Researcher: A tryptophan flanked by aspartates marks this site on SSC5D, a soluble scavenger receptor cysteine-rich domain-containing protein.

The target sequence is: MTTSITETGVLVGSTTRCSGRVEVFHSGQWGTVCDYDWDLSDAEVVCRQLGCREALSAPGDAHFGQGSGVIWLNNVLCGGTESTLMDCQHQGFGIHNCGHQDDAGVVCKHMCTNGKYN

The starting nanobody is: QLQLVESGGGLVQAGGSMRLSCAASRNIDYLTGGWHRQAPGKQRELVAKIGSINILVADSVKGRFTISRDNTKNTVYLQMNSLKVEDTAVYYCAAYEKSIEKVYWGQGTQVTVSS

Computed backbone of the complex, before any changes:
């Protein structure tokens, strides 16, 4: 279990590195993102943050399965050019009326892997 | 199935003000609303965006433009103050419907700022 100085995101619940449920690390815990106001601009930030290509989809309703534990973010409003999801506006960590049936995900265009074609 | 109609554009003198309205054909409570603009020869750019509780305003218009919404009228507004010639563009209303992942666009309204 390795944590960098900066908080990072990860995609869970898919067979590819560039699609899945969005989880973010905050205060020593991984947590999910609620799909309220979740849109393609938010997905674009996630895709770029993770080194994937442009966002194709921003599915909600736990499309990639429900997470568990903490729901960290809700009402995320990105312009699309932010470096990380944490730079976007949101309601505050852990502040929501959501359940995990509302967990947000992304689908990014086919992944980049050290310049190798996949 | 969502139609967006912009109104309020036109000719205005530099330093003036103008308010754009975007009327939606149905309830927009769950949609993210926004305004974009496209000047001749330029790419369409985000001007302002409004979710259910948050707003985002582009740096180029920060302090001069304000976005708001009235969900009882299914309308999104863009108040433009201290207008500059470089604000001349076609302004487009946009709305994002998450359930089908679709962006809806209005037809655009011309704003021309004369010096």
């Amino acid at each position: 279990m390795t944590t960098s100085i900066t908080e990072t995101g990860v995609l869970v619940g898919s067979t590819t590195r560039c699609s899945g449920r969005v989880e973010v690390f905050h205060s020593g815990q991984w947590g999910t993102v609620c799909d309220y106001d979740w849109d393609l601009s938010d997905a674009e930030v996630v895709c770029r943050q993770l080194g994937c290509r442009e966002a194709l989809s921003a599915p909600g309703d736990a499309h990639f399965g429900q997470g568990s534990g903490v729901i960290w973010l809700n009402n995320v409003l990105c312009g699309g050019t932010e470096s990380t999801l944490m730079d976007c506006q949101h309601q505050g960590f852990g502040i929501h009326n959501c359940g995990h049936q509302d967990d947000a995900g992304v689908v990014c265009k086919h992944m980049c892997t050290n310049g190798k074609y996949n | 199935q969502l139609q967006l109609v912009e109104s309020g554009g036109g000719l205005v003198q530099a330093g003036g003000s103008m308010r754009l309205s975007c009327a939606a054909s149905r309830n927009i409570d769950y949609l993210t609303g926004g305004w974009h603009r496209q000047a001749p020869g330029k790419q369409r750019e985000l001007v302002a965006k409004i979710g259910s509780i948050n707003i985002l305003v582009a740096d180029s218009v920060k302090g001069r433009f304000t976005i708001s919404r009235d969900n009882t009228k299914n309308t999104v507004y863009l108040q433009m103050n201290s207008l500059k010639v470089e604000d001349t563009a076609v302004y487009y209303c946009a709305a994002y419907e998450k359930s089908i992942e679709k962006v809806y666009w209005g037809q655009g309204t011309q704003v021309t700022v004369s010096s």

How do they meet?

Modeller: Every structure and outcome here reflects a computed picture of the interface, with nothing measured at the bench. Numbering is sequential along each chain. In the binder's CDR2, Lys49 forms a salt bridge with target Asp39, Ser52 hydrogen-bonds to target Asp37 and Asn75, and residues 53 to 55 lie along target Asn75, Leu77, Gln89 and Gln91. In CDR3, Lys98 pairs with target Asp35 and rests on that tryptophan, Trp38.

Researcher: What does Thr32Gln + Lys49Arg do to the binder?

Modeller: The modelled interface deteriorates sharply, so the start stays. No reliable pose emerges. Besides its salt bridge, Lys49 hydrogen-bonds to target Ser41 and the Cys78 backbone. Arginine keeps the charge but may not fit that arrangement, though the longer Gln32 could also be responsible.

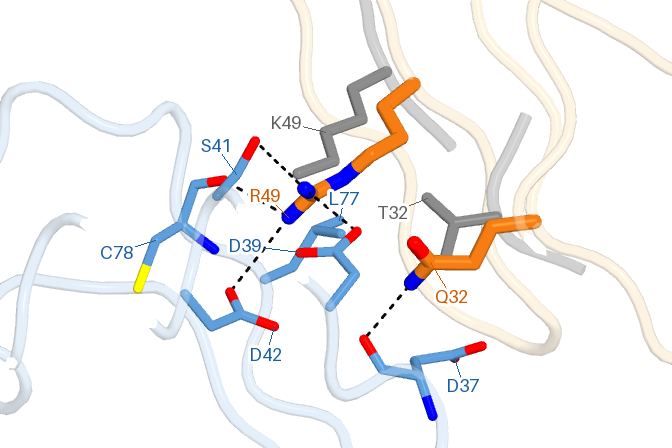
Thr32Gln + Lys49Arg near target Asp37, Asp39 and Ser41, with old side chains gray, new ones orange and target residues blue. Throughout, dashed lines are the polar contacts of just the one model drawn; the text goes by what most predictions agree on, which may be fewer bonds.

Researcher: And Asn54Leu?

Modeller: It is predicted to strengthen binding and becomes the best design so far. Asparagine hydrogen-bonds to the target's Asn75 backbone and touches Leu77 and Gln89; leucine lies against target Gln89 and His90. Nonpolar packing seems worth more here than the hydrogen bond.

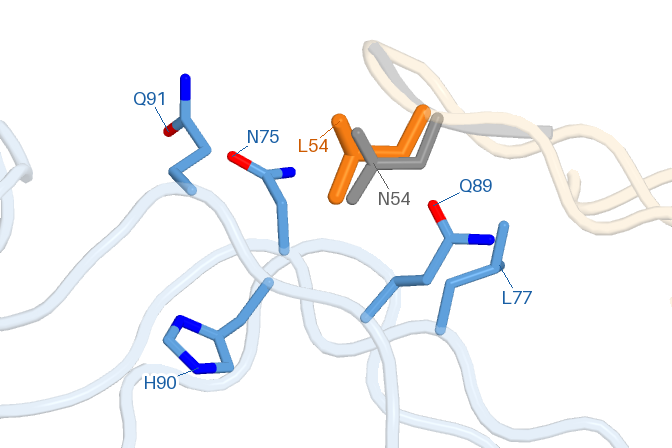
Asn54Leu among target Asn75, Leu77, Gln89 and His90.

Researcher: What about Tyr96Phe?

Modeller: Predicted binding is essentially unchanged, and tyrosine stays. Either ring rests on target Asp39 and Leu40, suggesting that the hydroxyl adds little.

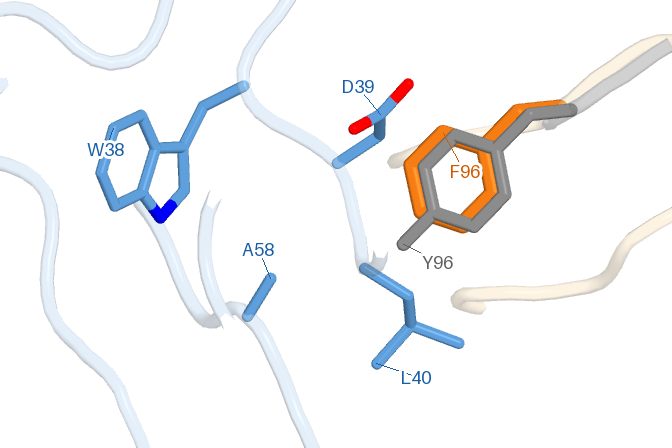
Tyr96Phe beside target Asp39 and Leu40.

Researcher: How does Ser52Arg + Leu56Lys fare?

Modeller: It is predicted to weaken binding greatly and is dropped. Arg52 makes a salt bridge with target Asp37, and Lys56 with target Glu82, but serine's side-chain hydrogen bonds disappear, as does the bond from binder Lys49 to target Ser41. Added charge pairs apparently cannot replace that polar network.

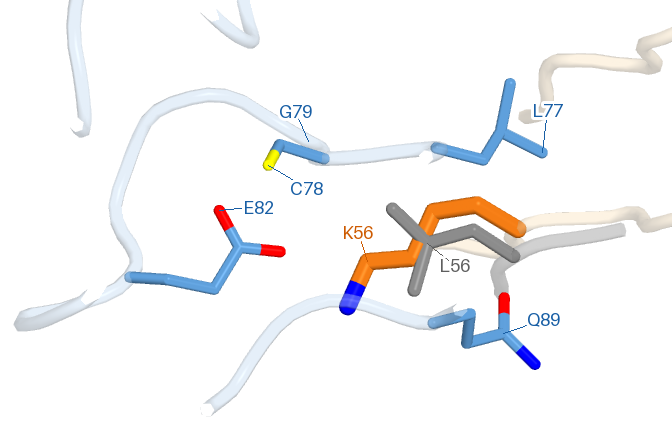
Leu56Lys near target Leu77, Gly79 and Glu82.

Researcher: Ile55Thr + Glu101Gln?

Modeller: The modelled interface holds about level, so neither is kept. Binder residue 55 bonds to target Gln89 through its backbone, which threonine does too. Gln101 trades a hydrogen bond to target Ser57 for one to the Ala58 backbone.

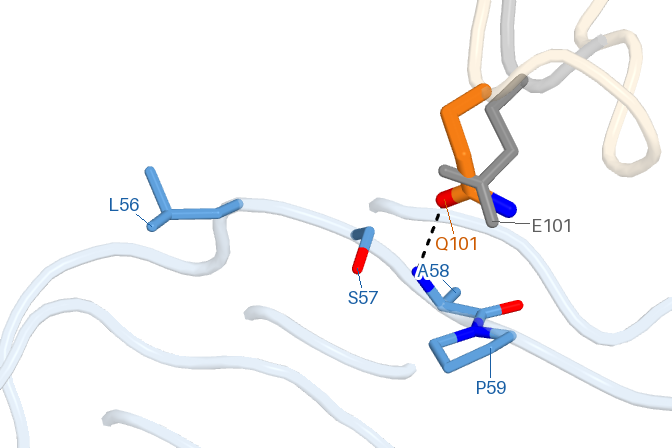
Glu101Gln beside target Ser57 and Ala58.

Researcher: What happens with Gly51Arg + Ser52Thr?

Modeller: Predicted binding weakens severely, and the pair is discarded. The binder has no dependable placement. Gly51 sits close to target Asp37 and Leu77, perhaps without room for arginine, while threonine's extra methyl could disturb the hydrogen bonds serine makes.

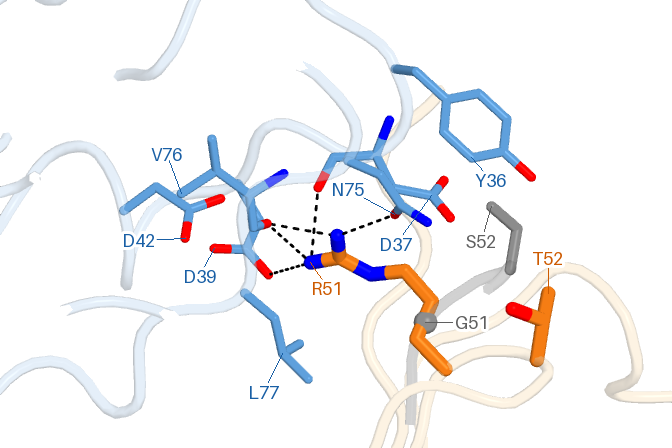
Gly51Arg + Ser52Thr near target Asp37, Asn75 and Leu77.

Researcher: And Thr32Val + Ile55Val?

Modeller: The modelled interface improves, and both carry forward. Thr32 only grazes the target, whereas the similarly sized, nonpolar valine settles against target Asp37. Val55 keeps the backbone bond to target Gln89. The new packing may explain the gain, but neither edit appears alone.

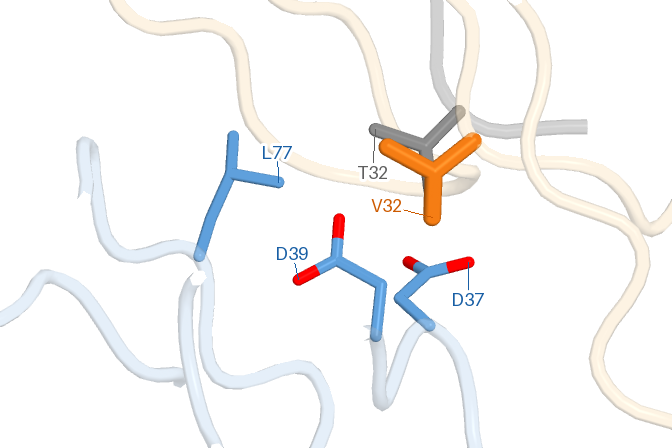
Thr32Val beside target Asp37, Asp39 and Leu77.

Researcher: What comes of Lys98Arg + Lys102Tyr?

Modeller: This design is predicted to strengthen binding and takes over as the best design so far. Arg98 retains lysine's contacts with target Asp35 and Trp38, adding packing against Gly60 and a salt bridge with Asp61. Its broad guanidinium group plausibly suits spanning those aspartates. Binder Ser99 gains hydrogen bonds to the target backbone at Ala58 and Gly60. Tyr102 merely brushes target Leu40, yet may share the credit.

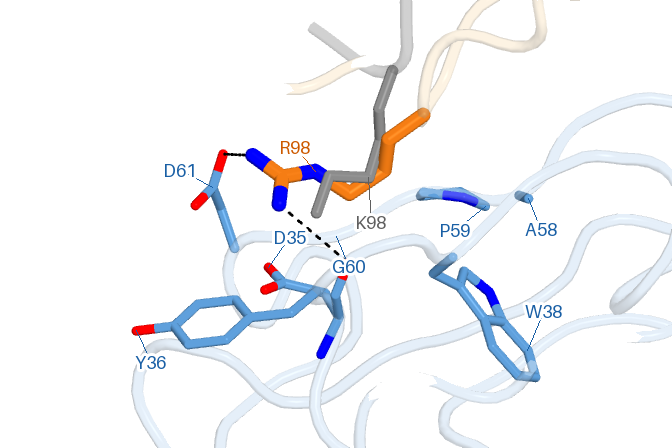
Lys98Arg among target Asp35, Trp38, Gly60 and Asp61.

Researcher: Lys49Asp + Val55Ala?

Modeller: The modelled interface deteriorates drastically, and neither is kept. No convincing pose remains. Aspartate would put a negative charge where lysine pairs with target Asp39, so repulsion is a likely cause, although Ala55 may contribute.

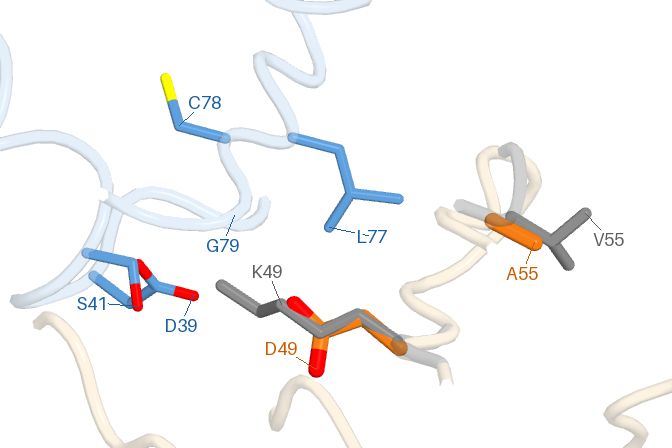
Lys49Asp + Val55Ala laid onto the earlier pose, near target Asp39, Ser41 and Leu77.

Researcher: How about Ile53Leu + Leu54Ile?

Modeller: The swap is predicted to weaken binding and is set aside. Leu53 still meets target Asn75 and Gln91, and Ile54 even adds target Leu77, but binder Val55 loses its backbone bond to target Gln89. Moving the side-chain branches may shift the backbone.

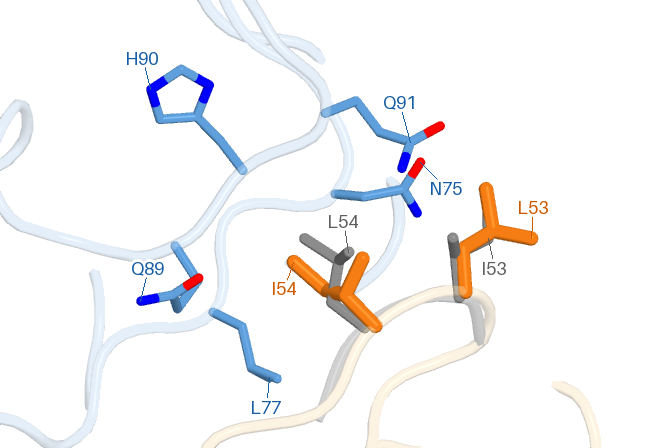
Ile53Leu + Leu54Ile against target Asn75, Gln89, His90 and Gln91.

Researcher: And Ile53Leu + Leu56Gln?

Modeller: Expected binding weakens greatly, so this pair goes too. Its placement is uncertain. In the best design so far, binder Leu56 leans on target Leu77, a hydrophobic contact that polar glutamine may serve poorly. The effect of Leu53 cannot be separated out.

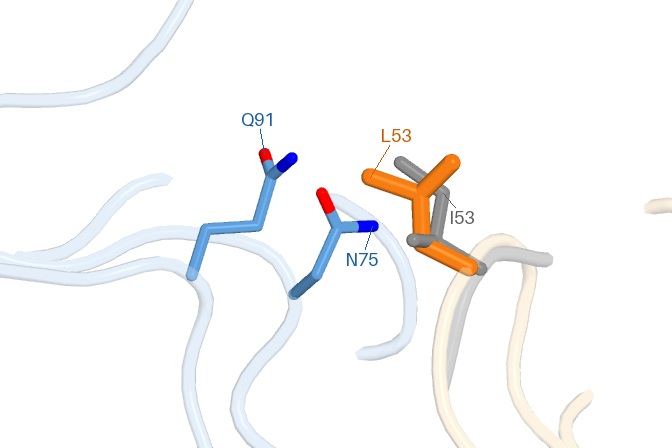
Ile53Leu laid onto the earlier pose, beside target Asn75 and Gln91.

Researcher: What does Val32Met + Arg98Asn give?

Modeller: A large deterioration in the modelled interface, and both are rejected. There is no trustworthy pose to inspect. Asparagine is neutral and probably too short to span target Asp35 and Asp61, and methionine may crowd target Asp37.

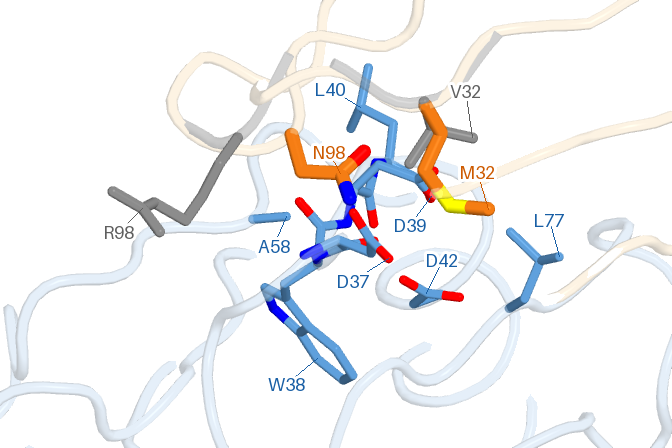
Val32Met + Arg98Asn laid onto the earlier pose, near target Asp37, Trp38 and Asp39.

Researcher: Tyr102Leu by itself?

Modeller: It is predicted to weaken binding a great deal, so tyrosine stays. Losing a glancing contact with target Leu40 hardly explains that. However, binder Arg98 and Ser99 both lose hold of target Gly60, so the ring may support the shape of CDR3.

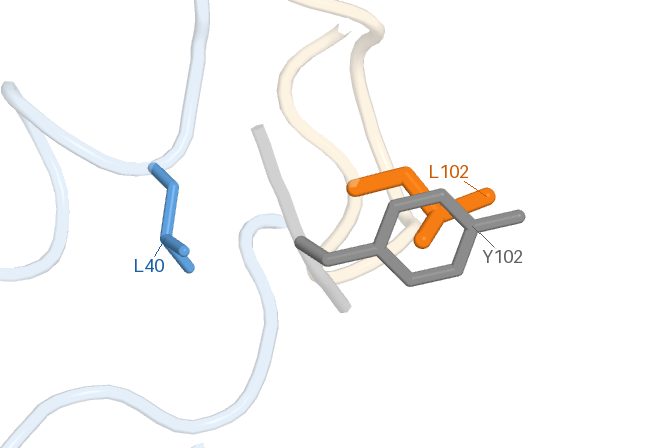
Tyr102Leu near target Leu40.

Researcher: What about Glu101Ser + Tyr102Phe?

Modeller: Predicted binding is much the same, and the edits are not adopted. Both positions only skim the target around Leu40, before and after. This fits the idea that position 102 benefits from an aromatic ring, with or without a hydroxyl.

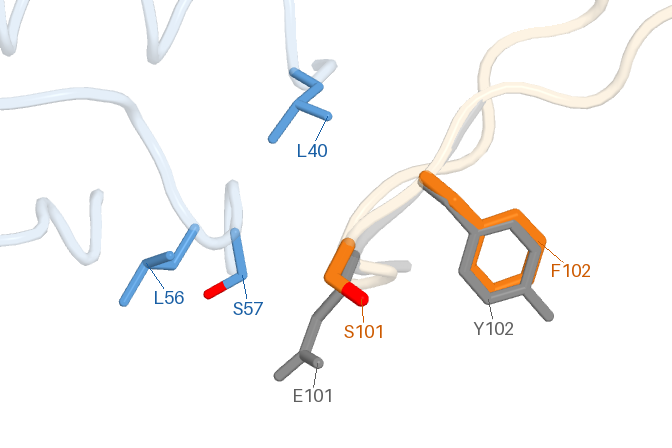
Glu101Ser + Tyr102Phe near target Leu40, Leu56 and Ser57.

Researcher: And Leu56Ser + Tyr102Asp?

Modeller: Here the modelled interface deteriorates steeply, and the design is dropped. The binder finds no clear pose. Serine would give up leucine's packing against target Leu77, and aspartate removes the ring at 102. Either loss could matter.

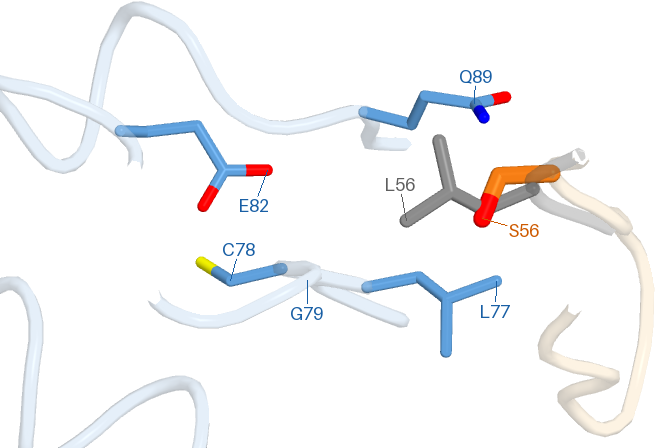
Leu56Ser laid onto the earlier pose, near target Leu77, Gly79 and Glu82.

Researcher: How does Tyr96Arg do?

Modeller: Binding is predicted to weaken sharply, so Tyr96 remains. Arginine touches target Asp39 without forming a salt bridge. Meanwhile binder Lys49 loses contact with target Leu77, and binder Arg98 loses target Trp38 and its bond to the Asp35 backbone. A ring seems to fit here better than a flexible cation, despite the nearby acid.

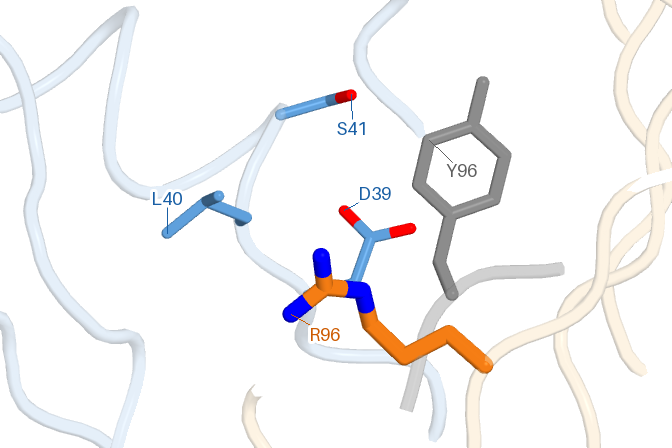
Tyr96Arg beside target Asp39, Leu40 and Ser41.

Researcher: Tyr102Glu?

Modeller: The modelled interface deteriorates, and tyrosine is retained. Glutamate makes no lasting target contact. Some packing appears elsewhere, but binder Ser99 loses its bonds to target Ala58 and Gly60, again suggesting that the ring acts through the loop.

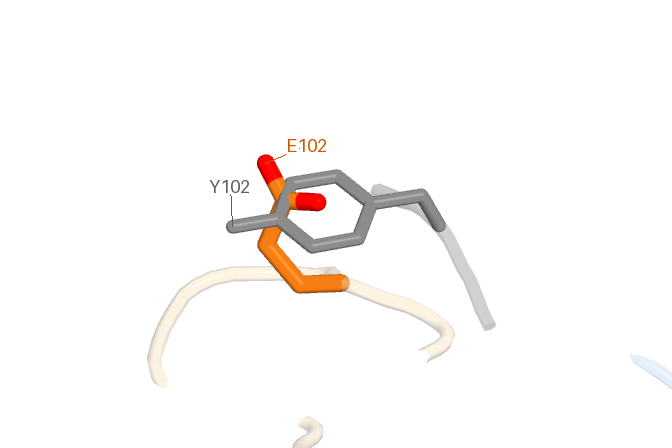
Tyr102Glu with the old binder laid onto the new pose and no target residue close enough to draw.

Researcher: And Ser99Tyr + Val103Ile?

Modeller: The pair is predicted to weaken binding and is left out. Tyr99 gains packing on target Pro59 and Gly60 and a hydrogen bond to Asp61, but loses the backbone bond to Ala58. Binder Arg98 also loses its target Gly60 contact and Asp35 backbone bond. The bulky ring may displace the loop, though Ile103, which has no stable target contact, could play a part.

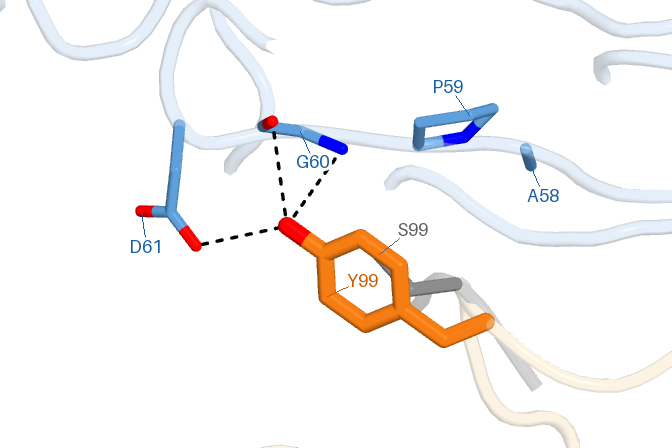
Ser99Tyr beside target Ala58, Pro59, Gly60 and Asp61.

Researcher: Which design is best overall?

Modeller: The one carrying Thr32Val + Asn54Leu + Ile55Val + Lys98Arg + Lys102Tyr. Its interface is confidently modelled, and it is predicted to bind far more strongly than the start.

Its sequence is: QLQLVESGGGLVQAGGSMRLSCAASRNIDYLVGGWHRQAPGKQRELVAKIGSILVLVADSVKGRFTISRDNTKNTVYLQMNSLKVEDTAVYYCAAYERSIEYVYWGQGTQVTVSS

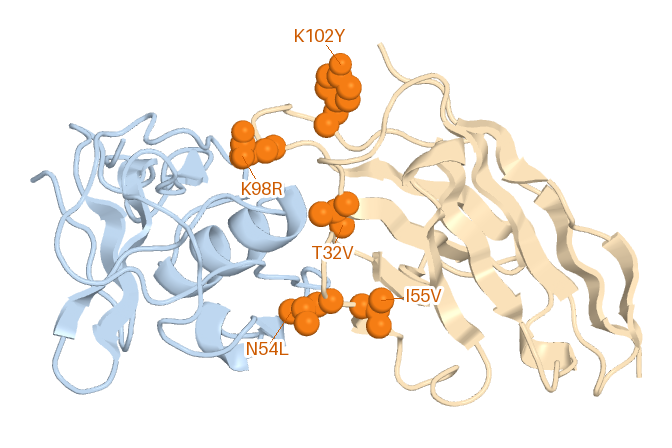
The whole final complex, with the target pale blue, the binder pale orange and side chains that differ from the start as orange spheres.

Researcher: What does this target want from a binder?

Modeller: The predictions favor precisely placed positive charges: Lys49 against target Asp39, and Arg98 between target Asp35 and Asp61, resting on Trp38. They favor keeping binder Gly51, Ser52 and Ser99 small, with the serines hydrogen-bonding to target loops. Aliphatic side chains supply packing at binder Val32, Ile53, Leu54 and Leu56, while residue 55 contributes through its backbone. Aromatic rings suit positions 96 and 102, and 101 appears tolerant.

They argue against an acid at 49, extra bulk at the small positions, polar replacements for binder Leu56, losing either ring, and adding arginine simply because the site is acidic. The preferences at 54, 96 and 102 rest on single edits; the others come from paired edits and are less certain.